# Side-chain swaps in a nanobody against an archaeal BrnT family toxin

Target, a BrnT family toxin from Archaea: MPDWKNIKLLYGDNTLDHIARHRVSLSEVHNVFDGFFIPYRINVNGALRYFVLGESYGRVLVVILEPSGTNEMLLITAFDAPDSKKKLYRGKLKSE

Starting nanobody (numbered sequentially along the chain): EVQLVESGGGLVQAGGSLRLSCVASGITSGLRYAAWYRQPPGNERDWVATILDDETSYADSVKGRFTVSRDNAKNTLYLQMNSLEPEDTATYYCWDIAEQIWGQGTLVTVSS

Predicted complex (target, then binder):
């Protein structure tokens, strides 16, 4: 279980260009981890990754991370959450 | 309310080709972030290919033989499978990463 309060984000090649195509900035990704977020474990490409649902000032985002060391997370991508996940996030936020 | 339906599976001889389709219905992002998996009979579900927006990746066992593509107008993800081998026999599933949902699968049987 990662120590989500102390994660360090690392960037792979072309990652910032990739998230910019979704009109997502690195600062918006950081904002996800400064607030209420919900991490899910997923398996992509045969590897463990995290699907993180959070927000930046009301913009609900999905952030995909790959673990790369002790509390180090490689940022893979980030994009606007689909409507089903926005509803899930906002429902969980009300319960928080 | 988002559903994925795979189709295009069937019986094919070794060396043959098939194209699988995965159609997304409901309010969806159009399979922009999606993957193909397969489950051989009696085995675990194995990763085949991933598409993340415009970037594709493939399991080593299928590189050069399989190609993933997407038709945004039809909300359809494709898997073109060429040079099929008996070990490609499996139920093939598509997975929408953003929605975190699976299709019901389509069976591919490759005979010698």

All structures and binding effects described here came from computation, not from experiment.

## Mutant 1

Predicted binding by Y33I/E55F/E99L fell far below that of the template (the best design so far, here the starting nanobody). No reliable pose emerged. The swaps removed hydrogen-bonding groups from binder Y33 in CDR1 and E99 in CDR3, which had engaged target H22 and S84, respectively. E55 in CDR2 had only grazed target H18.

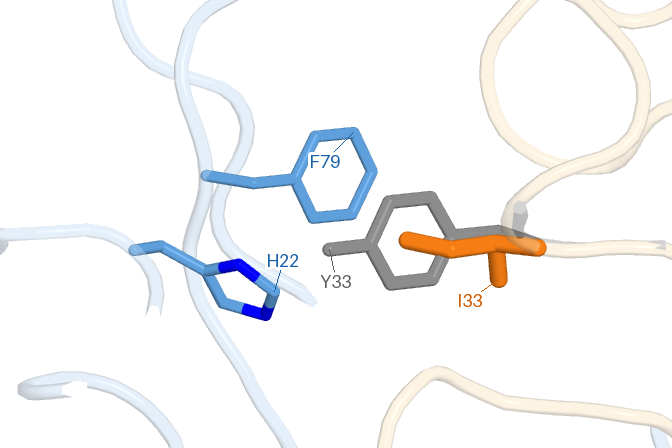
Y33I near target H22 and F79, overlaid on the template's pose, with the old side chain gray, the new one orange and target residues blue. Only one of the repeated predictions is pictured each time, with dashes for its possible hydrogen bonds; only those that persist from model to model count as bonds in the text.

## Mutant 2

With Q100L, the binder's predicted hold on the target was stronger. In CDR3, leucine kept glutamine's packing against target F51 and K85 and added target Y40. A nonpolar side chain probably suited these aromatic rings and the lysine's hydrocarbon stem better than an amide did. This mutant became the template.

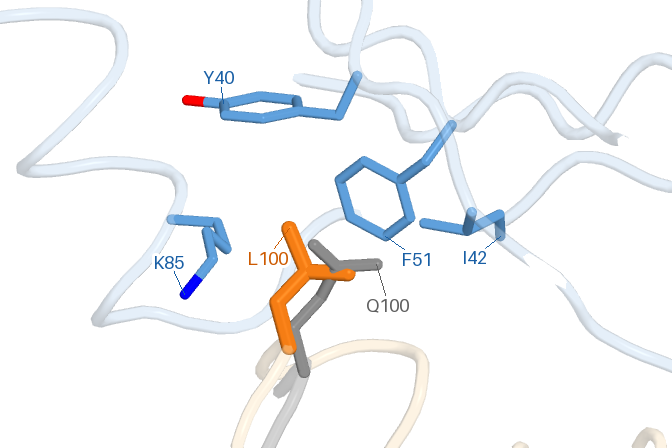
Q100L with target Y40, I42, F51 and K85.

## Mutant 3

The modelled interface of Y33A/L100F was poorer than the template's. Binder A33 retained contact with target F79 but lost tyrosine's packing and hydrogen bond with H22. Other contacts grew: binder F100 reached target I42, R32 settled against target H22 and F79, and D53 hydrogen-bonded to target T77. These gains may not have offset the missing tyrosine.

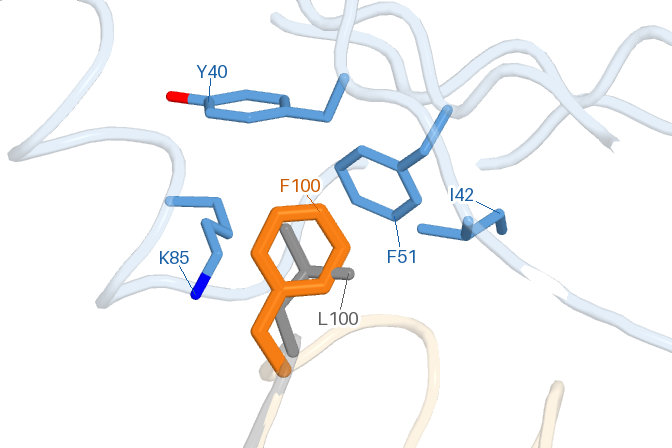
L100F with target Y40, I42, F51 and K85.

## Mutant 4

With R32F, Y33N and L100P in place, the binder was expected to bind far worse, and its placement was uncertain. Binder R32 had only brushed target H22. Likelier causes were the loss of the Y33 ring from target H22 and F79, and a proline too short to replace leucine's packing.

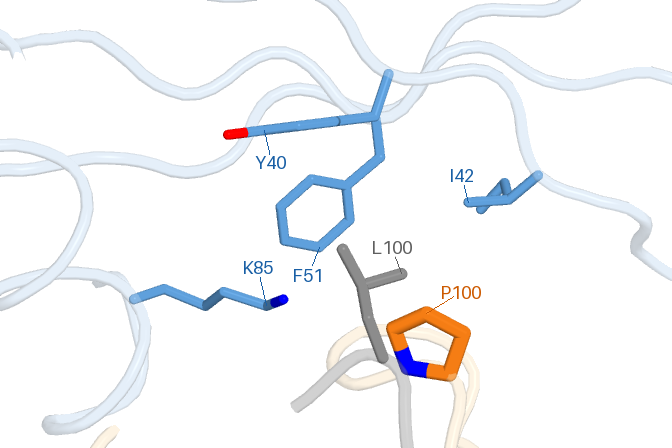
L100P with target Y40, I42, F51 and K85.

## Mutant 5

Modelling Y33W/D53E/A98Q indicated a large downgrade, with no dependable pose. Binder Y33 and D53 had rested on target H22, and A98 on target F79 and P82. Every swap enlarged a side chain already in contact, so crowding was possible.

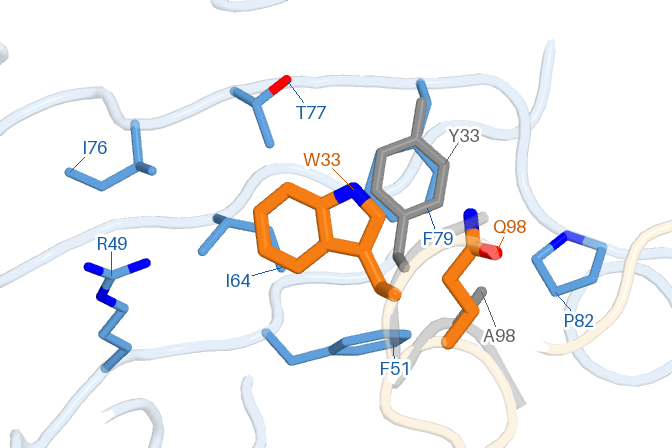
A98Q and Y33W with target R49, F51, I64, I76, T77, F79 and P82.

## Mutant 6

Predicted binding by T50Y trailed that of the template. In CDR2, threonine had packed against target V44 and hydrogen-bonded to N45. Tyrosine touched both but lost the bond, and the salt bridge from binder D54 to target R21 also disappeared. This single swap suggested that a short polar side chain fitted here better than a large ring.

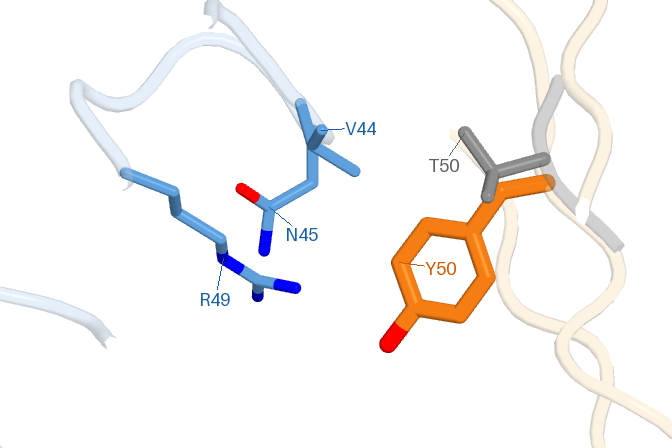
T50Y with target V44, N45 and R49.

## Mutant 7

In R32Y/L100V, the computed hold on the target was much weaker. No pose could be trusted. Valine might have been too short to reach target Y40, F51 and K85 as leucine had, although replacing the peripheral binder R32 could also have contributed.

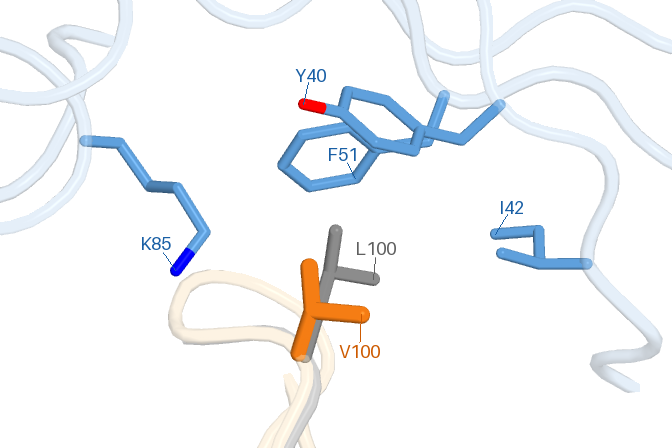
L100V near target Y40, I42, F51 and K85, overlaid on the template's pose.

## Mutant 8

The predicted interface of Y33L/D54N/W95D was far inferior to the template's, and its geometry was unresolved. Binder W95 in CDR3 had covered target I42, N43 and V44, a largely nonpolar patch presumably ill-suited to aspartate. The other swaps removed the groups bonding to target H22 and forming the salt bridge with R21.

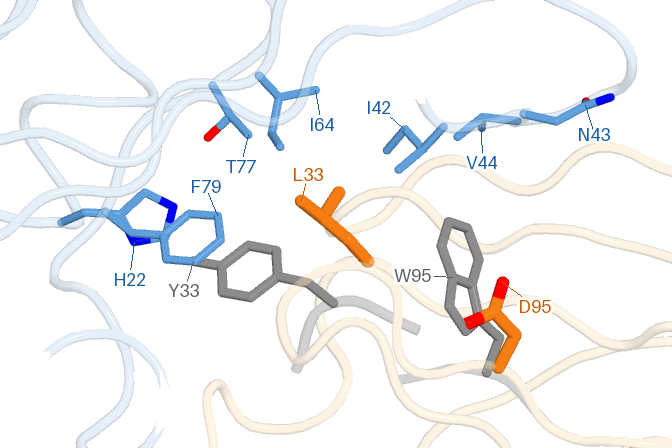
Y33L and W95D with target H22, I42, N43, V44, I64, T77 and F79.

## Mutant 9

Carrying D54H and A98Y, the binder was predicted to bind much worse and found no convincing pose. Histidine lacked the negative charge that had paired with target R21, while tyrosine may have overfilled alanine's place against target F79 and P82.

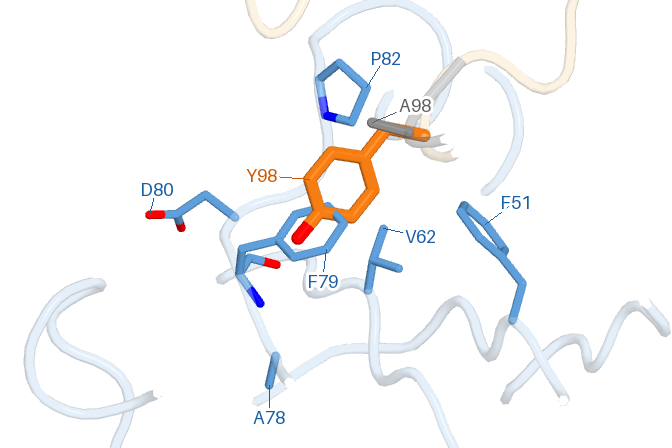
A98Y near target F51, V62, A78, F79, D80 and P82, overlaid on the template's pose.

## Mutant 10

In the computation, L52N/D54G/L100P looked like a major downgrade, without a credible complex. Binder L52 in CDR2 had only skimmed target H18 and I76. Glycine removed the charge facing target R21, and proline again displaced the leucine beside target F51, either of which could have mattered.

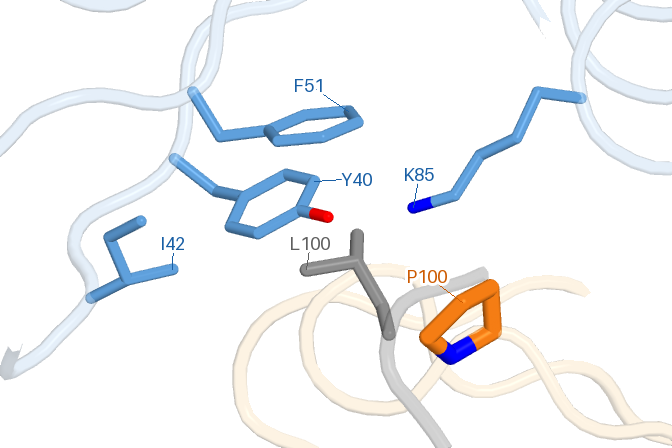
L100P with target Y40, I42, F51 and K85.

## Mutant 11

Modelled binding by D53L/E55G lagged behind the template's. Binder L53 kept contact with target H22 and added H18, while G55 lost glutamate's faint touch on H18. The contacts did not explain the decline, though the histidines may have favored a polar neighbor, or glycine may have loosened CDR2.

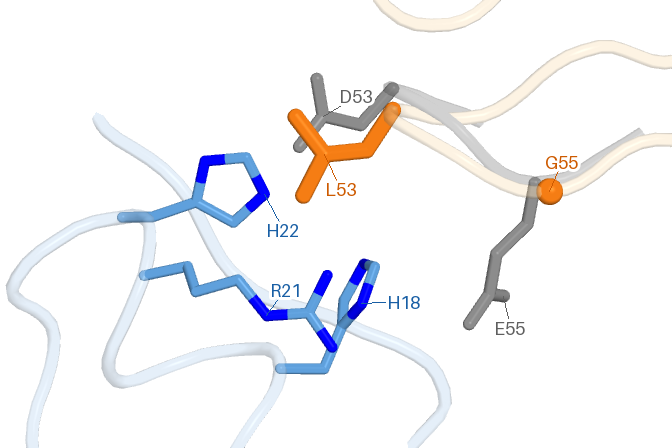
D53L and E55G with target H18, R21 and H22.

## Mutant 12

With E55N and A98P, the predicted hold was firmer. Binder P98 packed against target F79 and P82, as alanine had, and N55 made no lasting contact. Binder Y33 gained target T77, and D53 shifted from target H22 to H18. Proline may have stiffened CDR3 while remaining compact and nonpolar, but its effect was not isolated. Both swaps joined Q100L in the template.

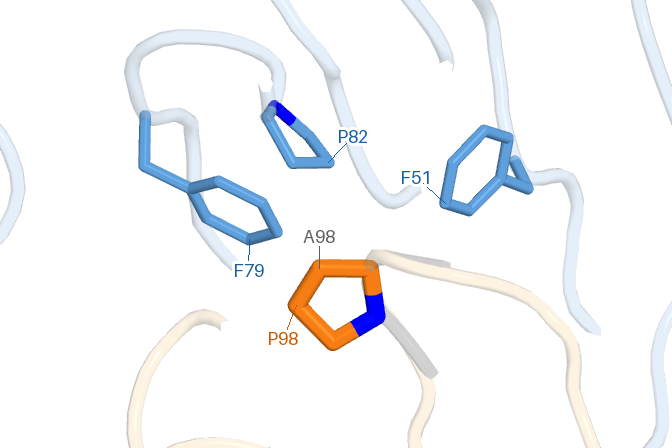
A98P with target F51, F79 and P82.

## Mutant 13

The computed interface of S29D/I97V/L100F was much worse than the template's, with no well-defined pose. Binder S29 in CDR1 had lacked a stable contact. In CDR3, I97 had packed against target V44 and F51, and L100 against F51 and K85. Shrinking one while enlarging the other may have upset their shared fit.

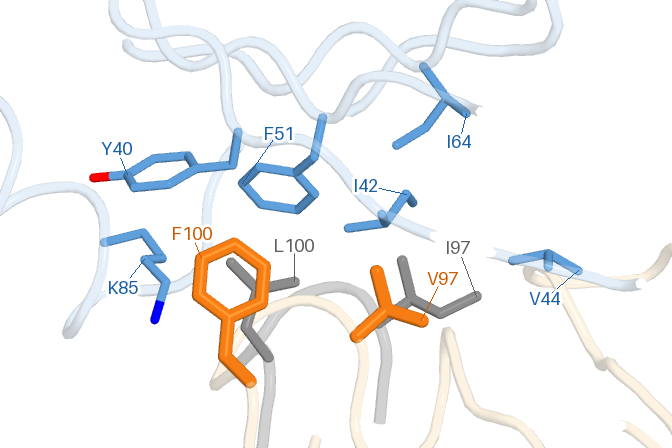
L100F and I97V with target Y40, I42, V44, F51, I64 and K85.

## Mutant 14

Once D53Q, D54Y and P98D were introduced, expected binding dropped sharply and the pose became unreliable. Aspartate put a charge where proline had met nonpolar target F79 and P82, a plausible penalty. Binder D53 had packed against target H18, whereas D54 by then only grazed R21.

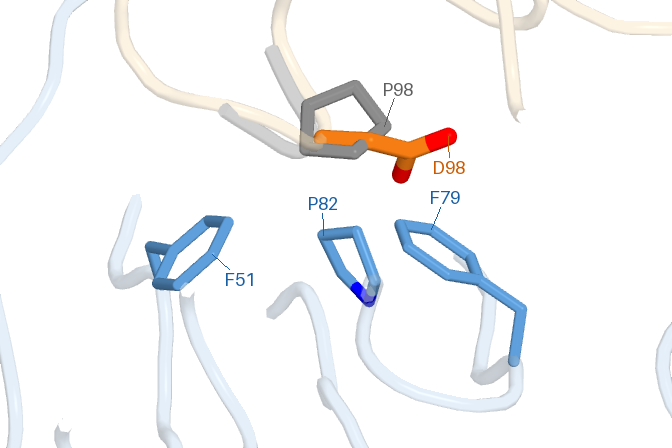
P98D near target F51, F79 and P82, overlaid on the template's pose.

## Mutant 15

A computational check of L52F/I97V/L100V pointed to a steep decline and left the pose in doubt. The valines shortened both binder side chains on target F51, possibly leaving a gap. Phenylalanine also added bulk where binder L52 had lightly touched target V44 and I76.

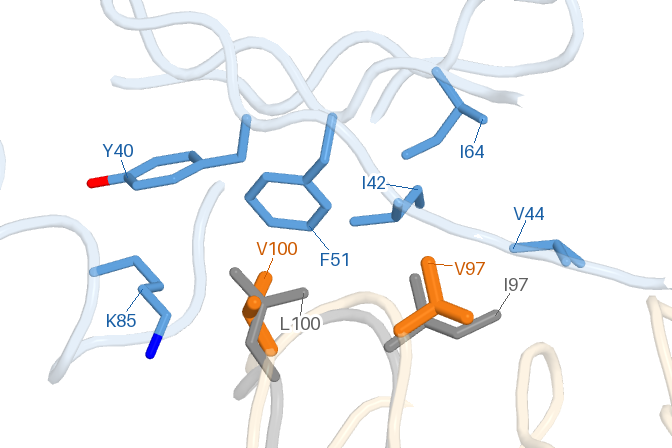
L100V and I97V with target Y40, I42, V44, F51, I64 and K85.

## Mutant 16

Predicted binding by Y33R/L52Y/D53W fell well short of the template's. No convincing arrangement was found. Binder Y33 had hydrogen-bonded to target H18 and H22 and packed against H22, T77 and F79. A flexible cation probably replaced it poorly, and the new CDR2 rings may have crowded target H18.

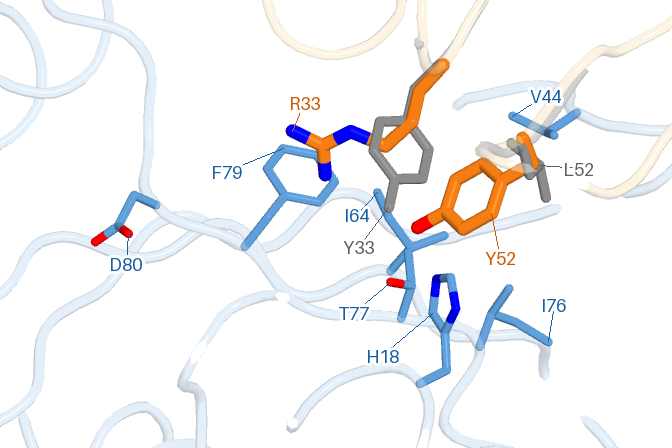
Y33R and L52Y near target H18, V44, I64, I76, T77, F79 and D80, overlaid on the template's pose.

## Mutant 17

In T28K/L52E/I97V, the binder's predicted grip was stronger, and all three swaps were retained. Binder E52 exchanged leucine's marginal contacts for a hydrogen bond to target H18 and packing against T77. Binder Y33 left target H22 and T77, packed against V44 and hydrogen-bonded to R49, while binder D53 took up a bond to H22.

Binder K28 in CDR1, like the threonine before it, made no persistent contact, and V97 only skimmed target I42, V44, F51 and I64. The glutamate, a good partner for histidine, was therefore the likeliest contributor, though it was never tested alone. I97V, also present in mutants 13 and 15, was evidently tolerable in this setting.

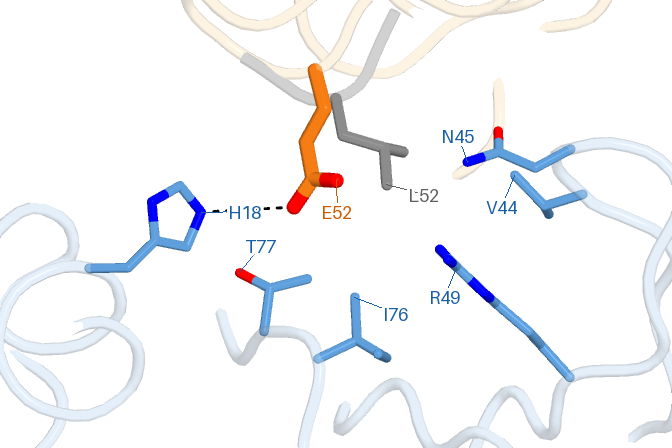
L52E with target H18, V44, N45, R49, I76 and T77.

## Final design and target preferences

Mutant 17 was the best overall, carrying T28K, L52E, E55N, I97V, A98P and Q100L. It was predicted to bind far better than the starting nanobody, with moderate confidence in its interface.

Final sequence: EVQLVESGGGLVQAGGSLRLSCVASGIKSGLRYAAWYRQPPGNERDWVATIEDDNTSYADSVKGRFTVSRDNAKNTLYLQMNSLEPEDTATYYCWDVPELIWGQGTLVTVSS

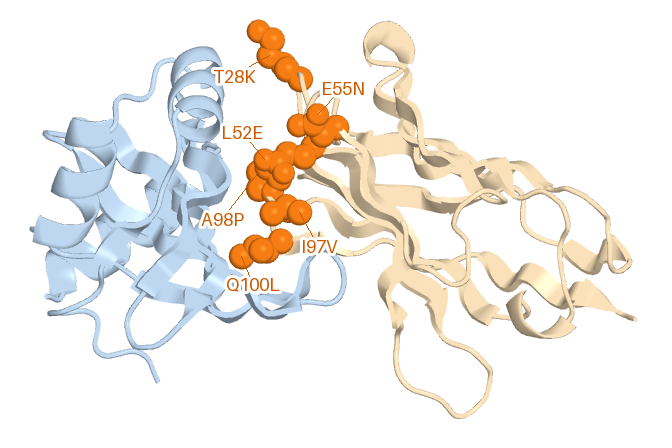
The final complex, with the target pale blue, the binder pale orange and side chains differing from the start shown as orange spheres.

The predictions favored nonpolar coverage of the target's strands and adjoining loop. Binder W95 lay over target I42, N43 and V44, the compact P98 against F79 and P82, and the medium-sized L100 against F51 and K85. Binder Y33 supplied both a ring for target V44, I64 and F79 and a hydrogen bond to R49. Every mutant replacing it fared worse, although each carried other swaps.

Around this core, the models favored polar partners: binder E52 and D53 for target H18 and H22, T50 for N45, and E99 for S84 and K85. The framework also took part, with binder Y37 hydrogen-bonding to target N43 and W47 packing against N45 and G46.

The clearest swap to avoid was a large ring at binder position 50. On weaker evidence from combined swaps, the predictions also disfavored losing Y33 or W95, placing bulky or charged side chains at 98, and exchanging L100 for valine, proline or phenylalanine.